# A nanobody against an alphaproteobacterial DUF1428 protein

The target is a DUF1428 domain-containing protein from Alphaproteobacteria.

Target sequence: MTYVDVFVAAVPHKNKAEYIRHAEAFAKMFKRQGAIAYSEAWGDDVPDGTVTSMPMAVQKTEDEDVVVGWTIWPDKTTRDAGWAAAESDPTMAEFGSTMPFDGKRMIYGGFNQIVSG

Starting nanobody, numbered sequentially along the chain: DVQLVESGGGLVQPGGSLRLSCAASGFTFSDYALGWFRQAPGKEREFIGAIGSISGATYYAVSEKGRFTISRDNSKNTLYLQMNSLRPEDTAVYYCAAARLYFGVANENRYEYWGQGTLVTVSS

Backbone model:
Amino acid sequence: MTYVDVFVAAVPHKNKAEYIRHAEAFAKMFKRQGAIAYSEAWGDDVPDGTVTSMPMAVQKTEDEDVVVGWTIWPDKTTRDAGWAAAESDPTMAEFGSTMPFDGKRMIYGGFNQIVSG
Amino acid sequence: DVQLVESGGGLVQPGGSLRLSCAASGFTFSDYALGWFRQAPGKEREFIGAIGSISGATYYAVSEKGRFTISRDNSKNTLYLQMNSLRPEDTAVYYCAAARLYFGVANENRYEYWGQGTLVTVSS
């Protein structure tokens, strides 16, 4: 059963170039670990909401944009093995010394795909 | 309620050893990556190292390589820091912390839960 990881983050405008460099490194790492796809998208038309929204969920400030990412895996077993291998990957070490956004406000989860079209 | 409680701090002579423990409750311990940080008087909090939730892979700050060992016991919901060859500059309050994902673990802003800290004093 196809498995999907999703995250949403608030990323300062000024850090976009640095953020993309890290995202490209993560894309290569997760593909090596068996992901079918890795994608991130920079917010453009993201509603502010009144009850809830992506900006509210990540506590976005005026200096930041919403970023969403997802990793598609062939199954949960491959996904769990991929995350275990990622714990030892040099990409994790490089990212740990600099982080171009506030990681405490990032939200994320793992999902079983229920519909494909 | 989530709790992280550090213990094992105290006074130790230079060259000595200490083992710190961090007892966790209120969340599924085995799902979390765990980190150790310290803060010396008048300094910024600094990263010591972290341990993953899936493989148990460890990652250490360059300055602490070789003297400190991080381990975890998921059956006891406890994180450990073994510190050897202690020096006066290791004097600090030591904090444990927990994060759901094991990337960016050297950055304190990845950690959702924090302990109150335990004081380690290295002095003759």
């Amino acid at each position: 059963m196809t498995y999907v990881d999703v995250f949403v983050a608030a990323v300062p405008h000024k850090n976009k170039a640095e953020y993309i460099r890290h995202a490209e490194a993560f894309a290569k790492m997760f593909k090596r670990q068996g992901a079918i796809a890795y994608s991130e998208a920079w917010g453009d038309d993201v509603p502010d909401g009144t009850v809830t929204s992506m900006p509210m969920a990540v506590q976005k400030t005026e200096d930041e944009d919403v970023v969403v990412g997802w990793t598609i895996w062939p199954d949960k077993t491959t996904r769990d093995a991929g995350w275990a291998a990622a714990e030892s990957d040099p990409t994790m070490a490089e990212f740990g010394s600099t982080m171009p956004f506030d990681g405490k406000r990032m939200i994320y989860g793992g999902f079983n795909q229920i519909v494909s079209g | 309620d989530v709790q992280l409680v550090e213990s094992g701090g105290g006074l130790v002579q230079p060259g000595g050893s200490l083992r710190l423990s961090c007892a966790a409750s209120g969340f599924t311990f085995s799902d979390y990556a765990l980190g150790w940080f310290r803060q010396a008087p008048g300094k910024e909090r600094e990263f010591i190292g972290a341990i993953g939730s899936i493989s148990g892979a460890t990652y250490y700050a360059v300055s602490e390589k070789g003297r400190f060992t991080i381990s975890r016991d998921n059956s006891k919901n406890t994180l450990y820091l073994q510190m050897n060859s202690l020096r006066p500059e290791d004097t600090a309050v030591y904090y444990c912390a927990a994060a759901r994902l094991y990337f960016g673990v050297a950055n304190e802003n990845r950690y959702e839960y924090w302990g109150q800290g335990t004081l380690v004093t290295v002095s003759s």

Every structure and binding effect described here is predicted by computation, not measured.

## The aromatic residues of CDR3

Trial 1 makes two replacements in the binder: Y to D at position 102 and E to R at position 108. Y102 rests against target E87, while E108 has no steady partner. The interface is predicted to become far weaker. The model cannot place this binder reliably. Aspartate may repel E87, but the two replacements are not separated. The starting design remains the parent, meaning the best design so far.

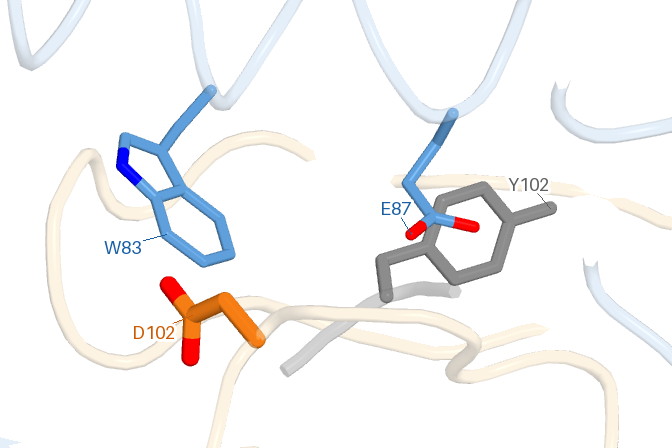
Y to D at position 102 near target W83 and E87, with the old side chain gray, the new one orange and target residues blue. In every panel, a dashed line is a polar contact in that particular model; a bond that most other predictions lack is treated as absent in the text.

Trial 2 is F to L at position 103, which sits among target F26, M92, F95 and M106. Predicted binding is on par with the parent's. Leucine reaches the same residues, suggesting that this hydrophobic patch does not require a ring. The parent keeps F103.

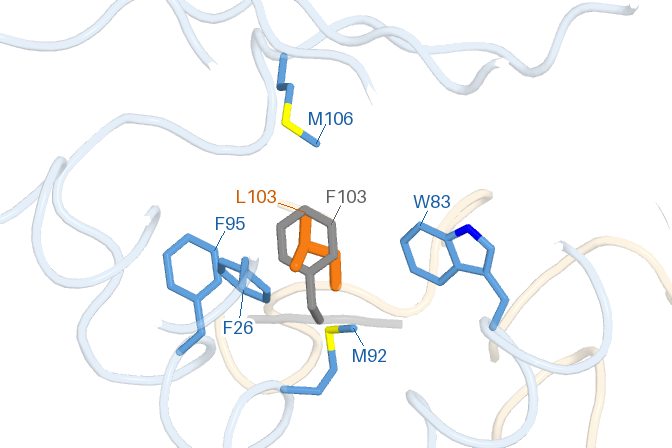
F to L at position 103, among target F26, W83, M92, F95 and M106.

## CDR2 and the target helix

Trial 3 is A to E at position 57, which lies against target E87 and S88. The computed effect is unfavorable for binding, so A57 stays. No dependable pose emerges, though a longer, acidic side chain plausibly fits poorly beside E87.

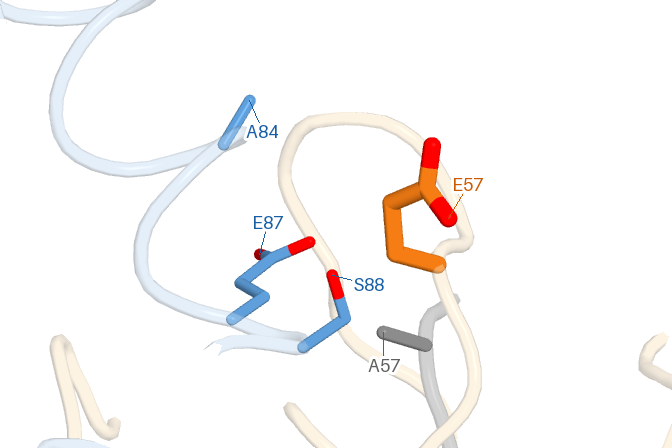
A to E at position 57, beside target A84, E87 and S88.

Trial 4 is S to A at position 55. Serine touches target A84 and hydrogen-bonds to E87 through both backbone and hydroxyl. The binder is expected to grip about as tightly as the parent, which is retained. Alanine keeps the A84 contact and the backbone bond, so the hydroxyl appears dispensable. Elsewhere, binder F103 loses target F95.

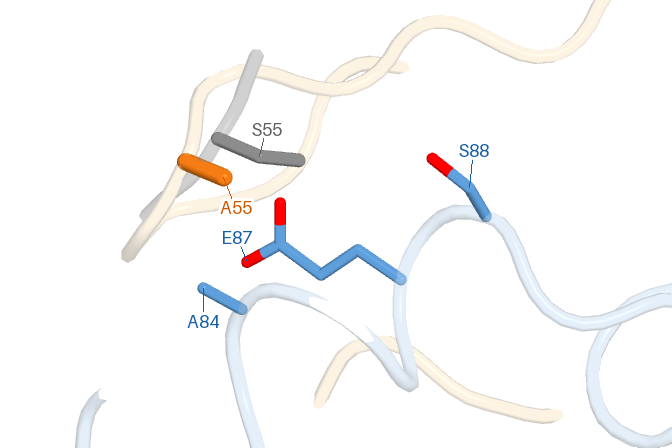
S to A at position 55, beside target A84, E87 and S88.

Trial 5 is I to L at position 54, which contacts target W83, A84 and E87 and bonds to E87 through its backbone. The modelled interface becomes stronger, and L54 enters the parent. Local contacts are unchanged, but binder Y59 now meets target G96, binder Y102 meets target M92, and binder V105 forms a backbone bond with G96. Binder F103 loses target F95. Moving the side chain's branch away from the backbone may let both loops settle better.

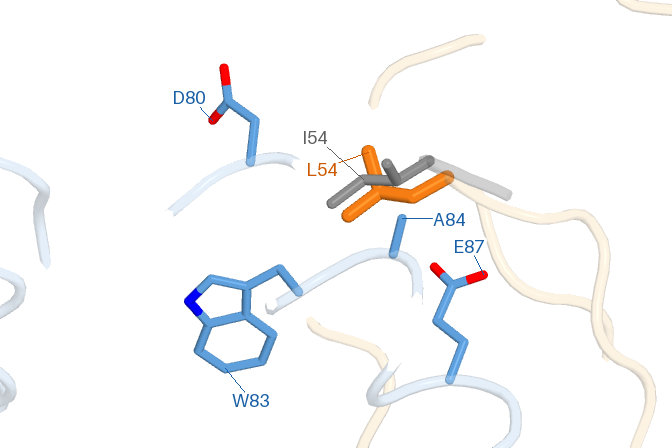
I to L at position 54, with target D80, W83, A84 and E87.

## Across the CDR2 and CDR3 surface

Trial 6 combines V to E at position 105 with N to Y at position 107. V105 bonds backbone to backbone with target G96, and N107 touches target M99. Predicted binding is far worse than the parent's, and the pair is dropped. Y107 spreads over target G96 to M99 and adds hydrogen bonds, but E105 only grazes the surface, and binder Y59, Y102 and A106 lose contacts. Losing the G96 bond may outweigh what tyrosine adds, though neither replacement is tested alone.

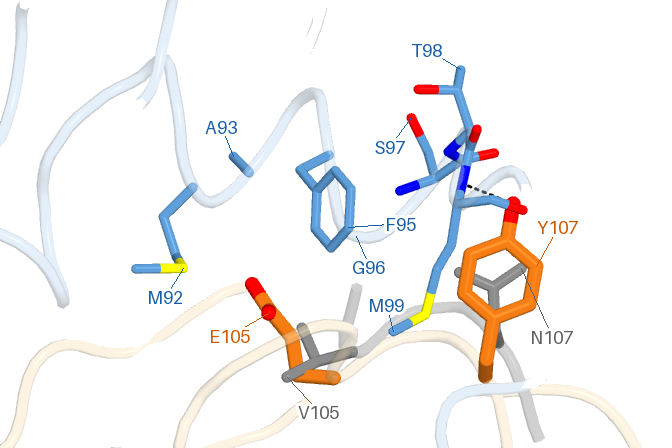
V to E at position 105 and N to Y at position 107, near target M92, A93 and F95 through M99.

Trial 7 is L to F at position 54, where leucine lies on target W83, A84 and E87. The computed effect is neutral, and L54 stays. The ring preserves these contacts and reaches target D80, so there seems to be room for extra bulk but no reward for it.

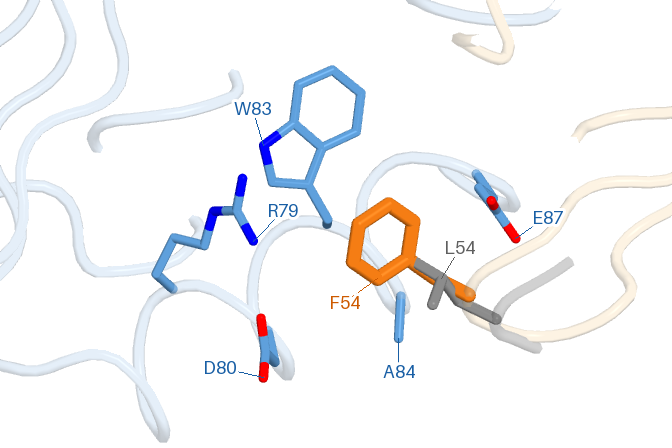
L to F at position 54, with target R79, D80, W83, A84 and E87.

Trial 8 pairs L to F at position 54 with R to Q at position 100. L54 sits on the target helix, and R100 leans on target Y108. The binder is expected to grip more loosely than the parent, so neither is kept. Q100 bonds to Y108 through its backbone, and the pose shifts: F54 leaves target A84, binder A57 leaves target E87 and S88, and binder Y59 trades target G96 for S88, P90 and E94. Since F54 alone is neutral, the loss of arginine is the likelier cause, alone or in combination.

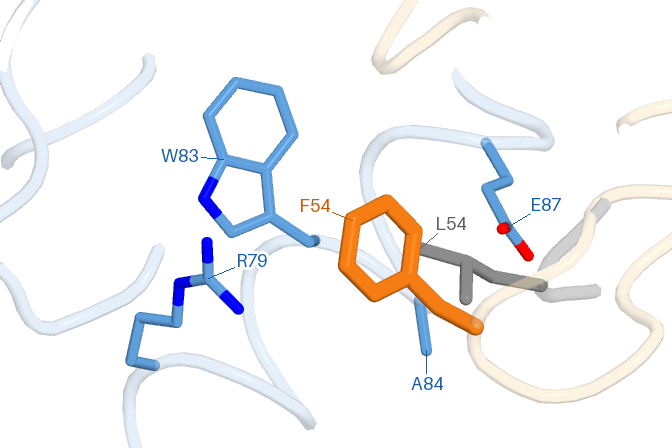
L to F at position 54, with target R79, W83, A84 and E87.

Trial 9 makes S to I at position 53 and L to N at position 101. The S53 backbone bonds to target E87, and L101 contacts target Y108. The interface is predicted to become far weaker, and the parent stands. Without a trustworthy pose, contacts cannot explain this. Isoleucine might strain CDR2, or polar asparagine might give up hydrophobic contact with Y108.

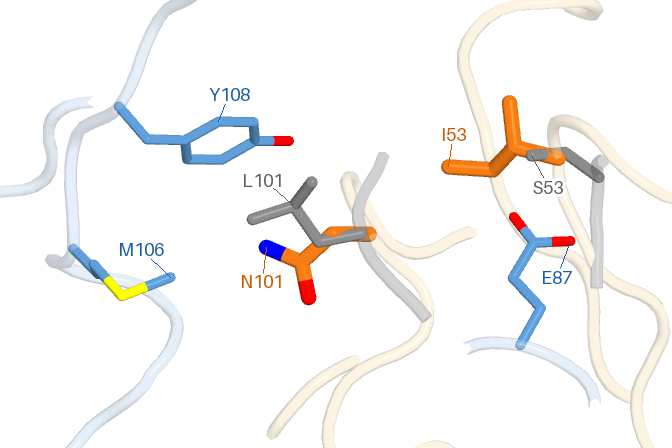
S to I at position 53 and L to N at position 101, with target E87, M106 and Y108.

Trial 10 is L to W at position 101, again the leucine against target Y108. Modelled binding is worse than the parent's, so leucine stays. Tryptophan meets target W83 and M106 instead, and binder F103 regains target F95, but binder V105 and A106 lose their backbone bonds to target G96. The large ring probably pushes CDR3 out of alignment.

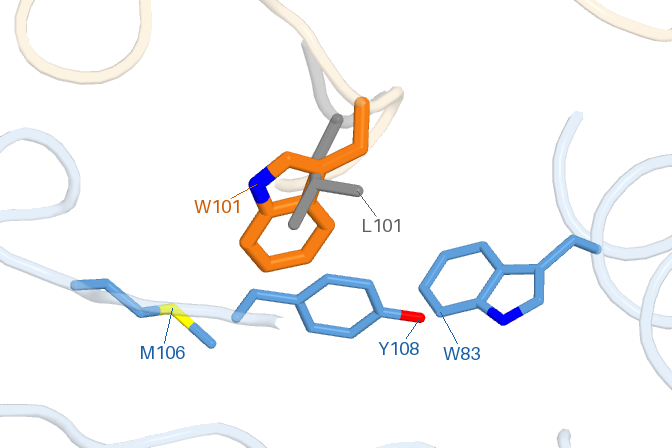
L to W at position 101, with target W83, M106 and Y108.

## Around target E87

Trial 11 combines S to N at position 53 with S to A at position 55. Both serines hydrogen-bond to target E87, and S55 also touches target A84. The computed effect is favorable, and both replacements join the parent. Both backbones still bond to E87, and that of binder A57 joins them, although the hydroxyl bond and binder L54's packing against E87 are lost. CDR2 may now cradle the carboxylate better with its backbone amides. A55 alone is neutral on the starting design, which hints at N53 or the pairing.

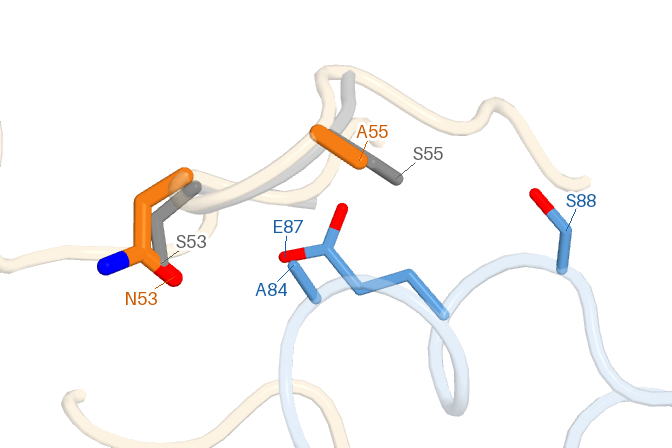
S to N at position 53 and S to A at position 55, beside target A84, E87 and S88.

Trial 12 makes L to Y at position 101 and Y to Q at position 102. L101 touches target Y108, and Y102 touches target E87 and M92. The binder is expected to grip far more loosely than the parent, and the pair is discarded. Its placement is uncertain. Crowding at 101 or loss of the ring at 102 would each fit earlier trials.

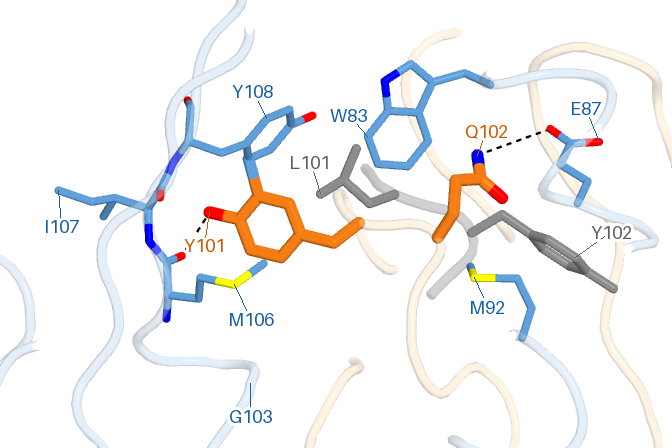
L to Y at position 101 and Y to Q at position 102, near target W83, E87, M92, M106 and Y108.

Trial 13 makes A to H at position 55 and G to N at position 56. Both backbones bond to target E87, and A55 contacts target A84. The predicted interface becomes far weaker, leaving the parent unchanged. The model finds no convincing arrangement. This turn may need small residues, or the backbone freedom of glycine.

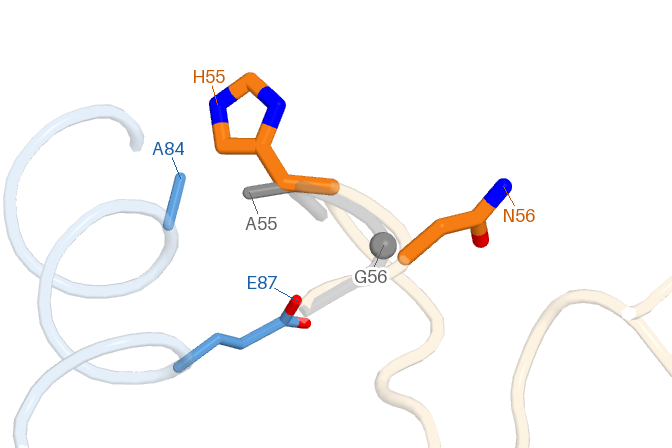
A to H at position 55 and G to N at position 56, beside target A84 and E87.

## The target stretch from A93 to K104

Trial 14 is R to Q at position 110, which lies against target M99 and G103. Predicted binding is better than the parent's, and Q110 is carried forward. Glutamine keeps M99 and hydrogen-bonds to the backbone of target F101 and G103. Binder L101 gains target M106, while binder N109 loses its packing and backbone pairing with target K104. The shorter, neutral amide probably suits this exposed backbone, and it removes a positive charge near K104.

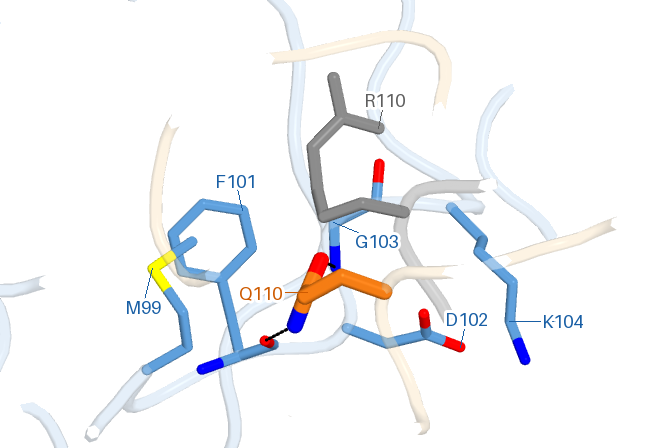
R to Q at position 110, with target M99 and F101 through K104.

Trial 15 combines N to T at position 53 with E to A at position 112. The N53 backbone bonds to target E87, and E112 only brushes target K104. The computed effect is strongly unfavorable, and neither is adopted. T53 adds a side-chain bond to E87, but binder A57 loses its backbone bond there; A112 stays at the fringe of K104. Branched threonine may distort the turn, or a longer-range attraction to K104 may be lost.

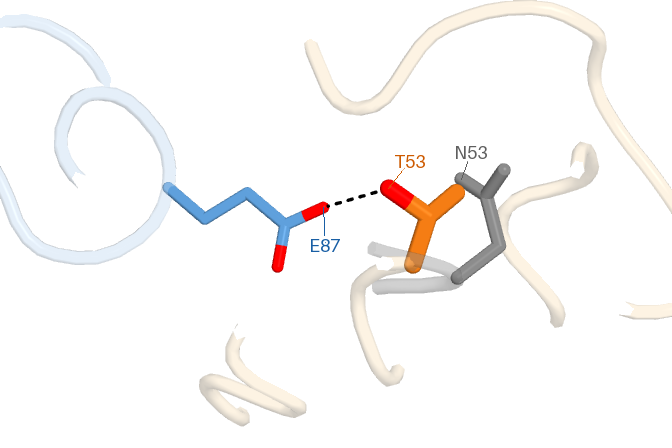
N to T at position 53, beside target E87.

Trial 16 is Y to D at position 59. Tyrosine covers target A93 and G96 and hydrogen-bonds to the A93 backbone. The binder is expected to hold more loosely than the parent, so Y59 stays. Aspartate scarcely reaches A93, binder F103 loses target M106, and binder A106 loses its bond to G96. The ring's reach likely helps seat CDR3 too.

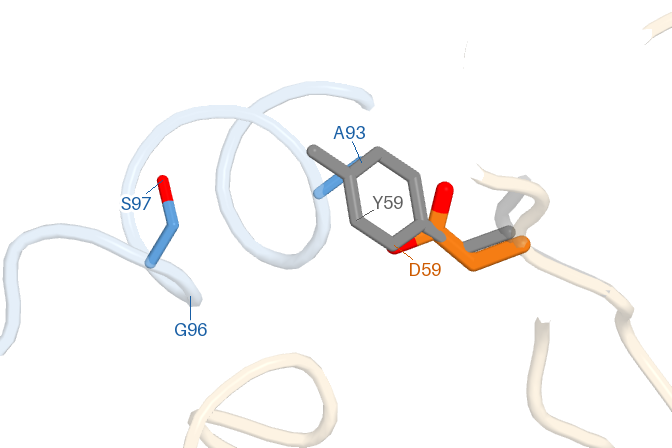
Y to D at position 59, near target A93, G96 and S97.

Trial 17 is A to G at position 106, which touches target S97 and pairs with the backbone of target G96. The modelled interface becomes neither stronger nor weaker, and A106 stays. Glycine loses S97 but keeps the backbone bond, suggesting that the methyl group contributes little.

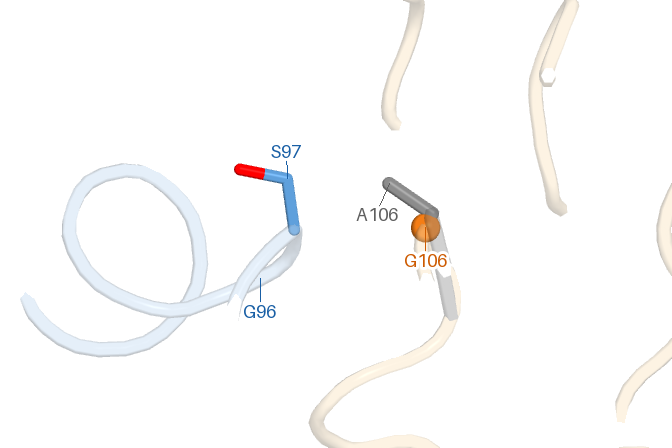
A to G at position 106, beside target G96 and S97.

## The whole interface

The best design, from trial 14, carries S to N at position 53, I to L at 54, S to A at 55 and R to Q at 110. It is predicted to bind far better than the start, with moderate confidence in the modelled interface.

Final sequence: DVQLVESGGGLVQPGGSLRLSCAASGFTFSDYALGWFRQAPGKEREFIGAIGNLAGATYYAVSEKGRFTISRDNSKNTLYLQMNSLRPEDTAVYYCAAARLYFGVANENQYEYWGQGTLVTVSS

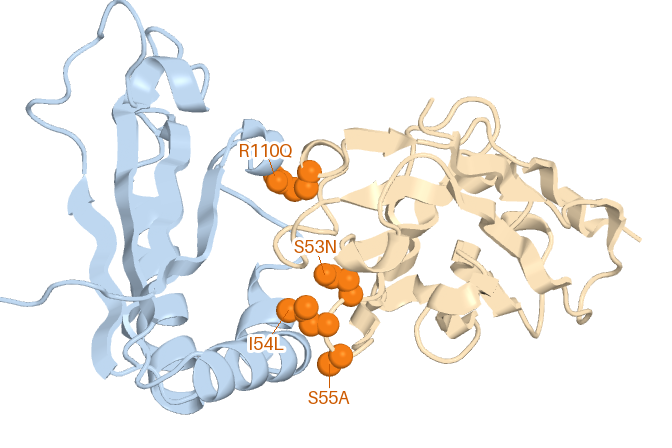
The final complex, with the target pale blue, the binder pale orange and side chains that differ from the start as orange spheres.

The predictions favor a CDR2 whose backbone, from position 53 to 57, wraps around target E87. That goes with asparagine at 53, leucine or phenylalanine at 54 against target W83 and A84, and small residues at 55 to 57. Tyrosine at 59 extends the contact to target A93 and G96.

In CDR3, they favor leucine at 101 by target M106 and Y108, phenylalanine or leucine at 103 in the hydrophobic patch, backbone bonds from 105 and 106 to target G96, and glutamine at 110 against the target's backbone. Binder R100 and Y102 seem worth keeping, though they are replaced only in pairs.

The predictions disfavor aspartate at 59, glutamate at 57 and tryptophan at 101. Paired trials also cast doubt on acidic residues at 102 and 105, isoleucine or threonine at 53, and bulk at 55 and 56. New side-chain contacts do not appear to pay when they cost backbone bonds to target E87 or G96.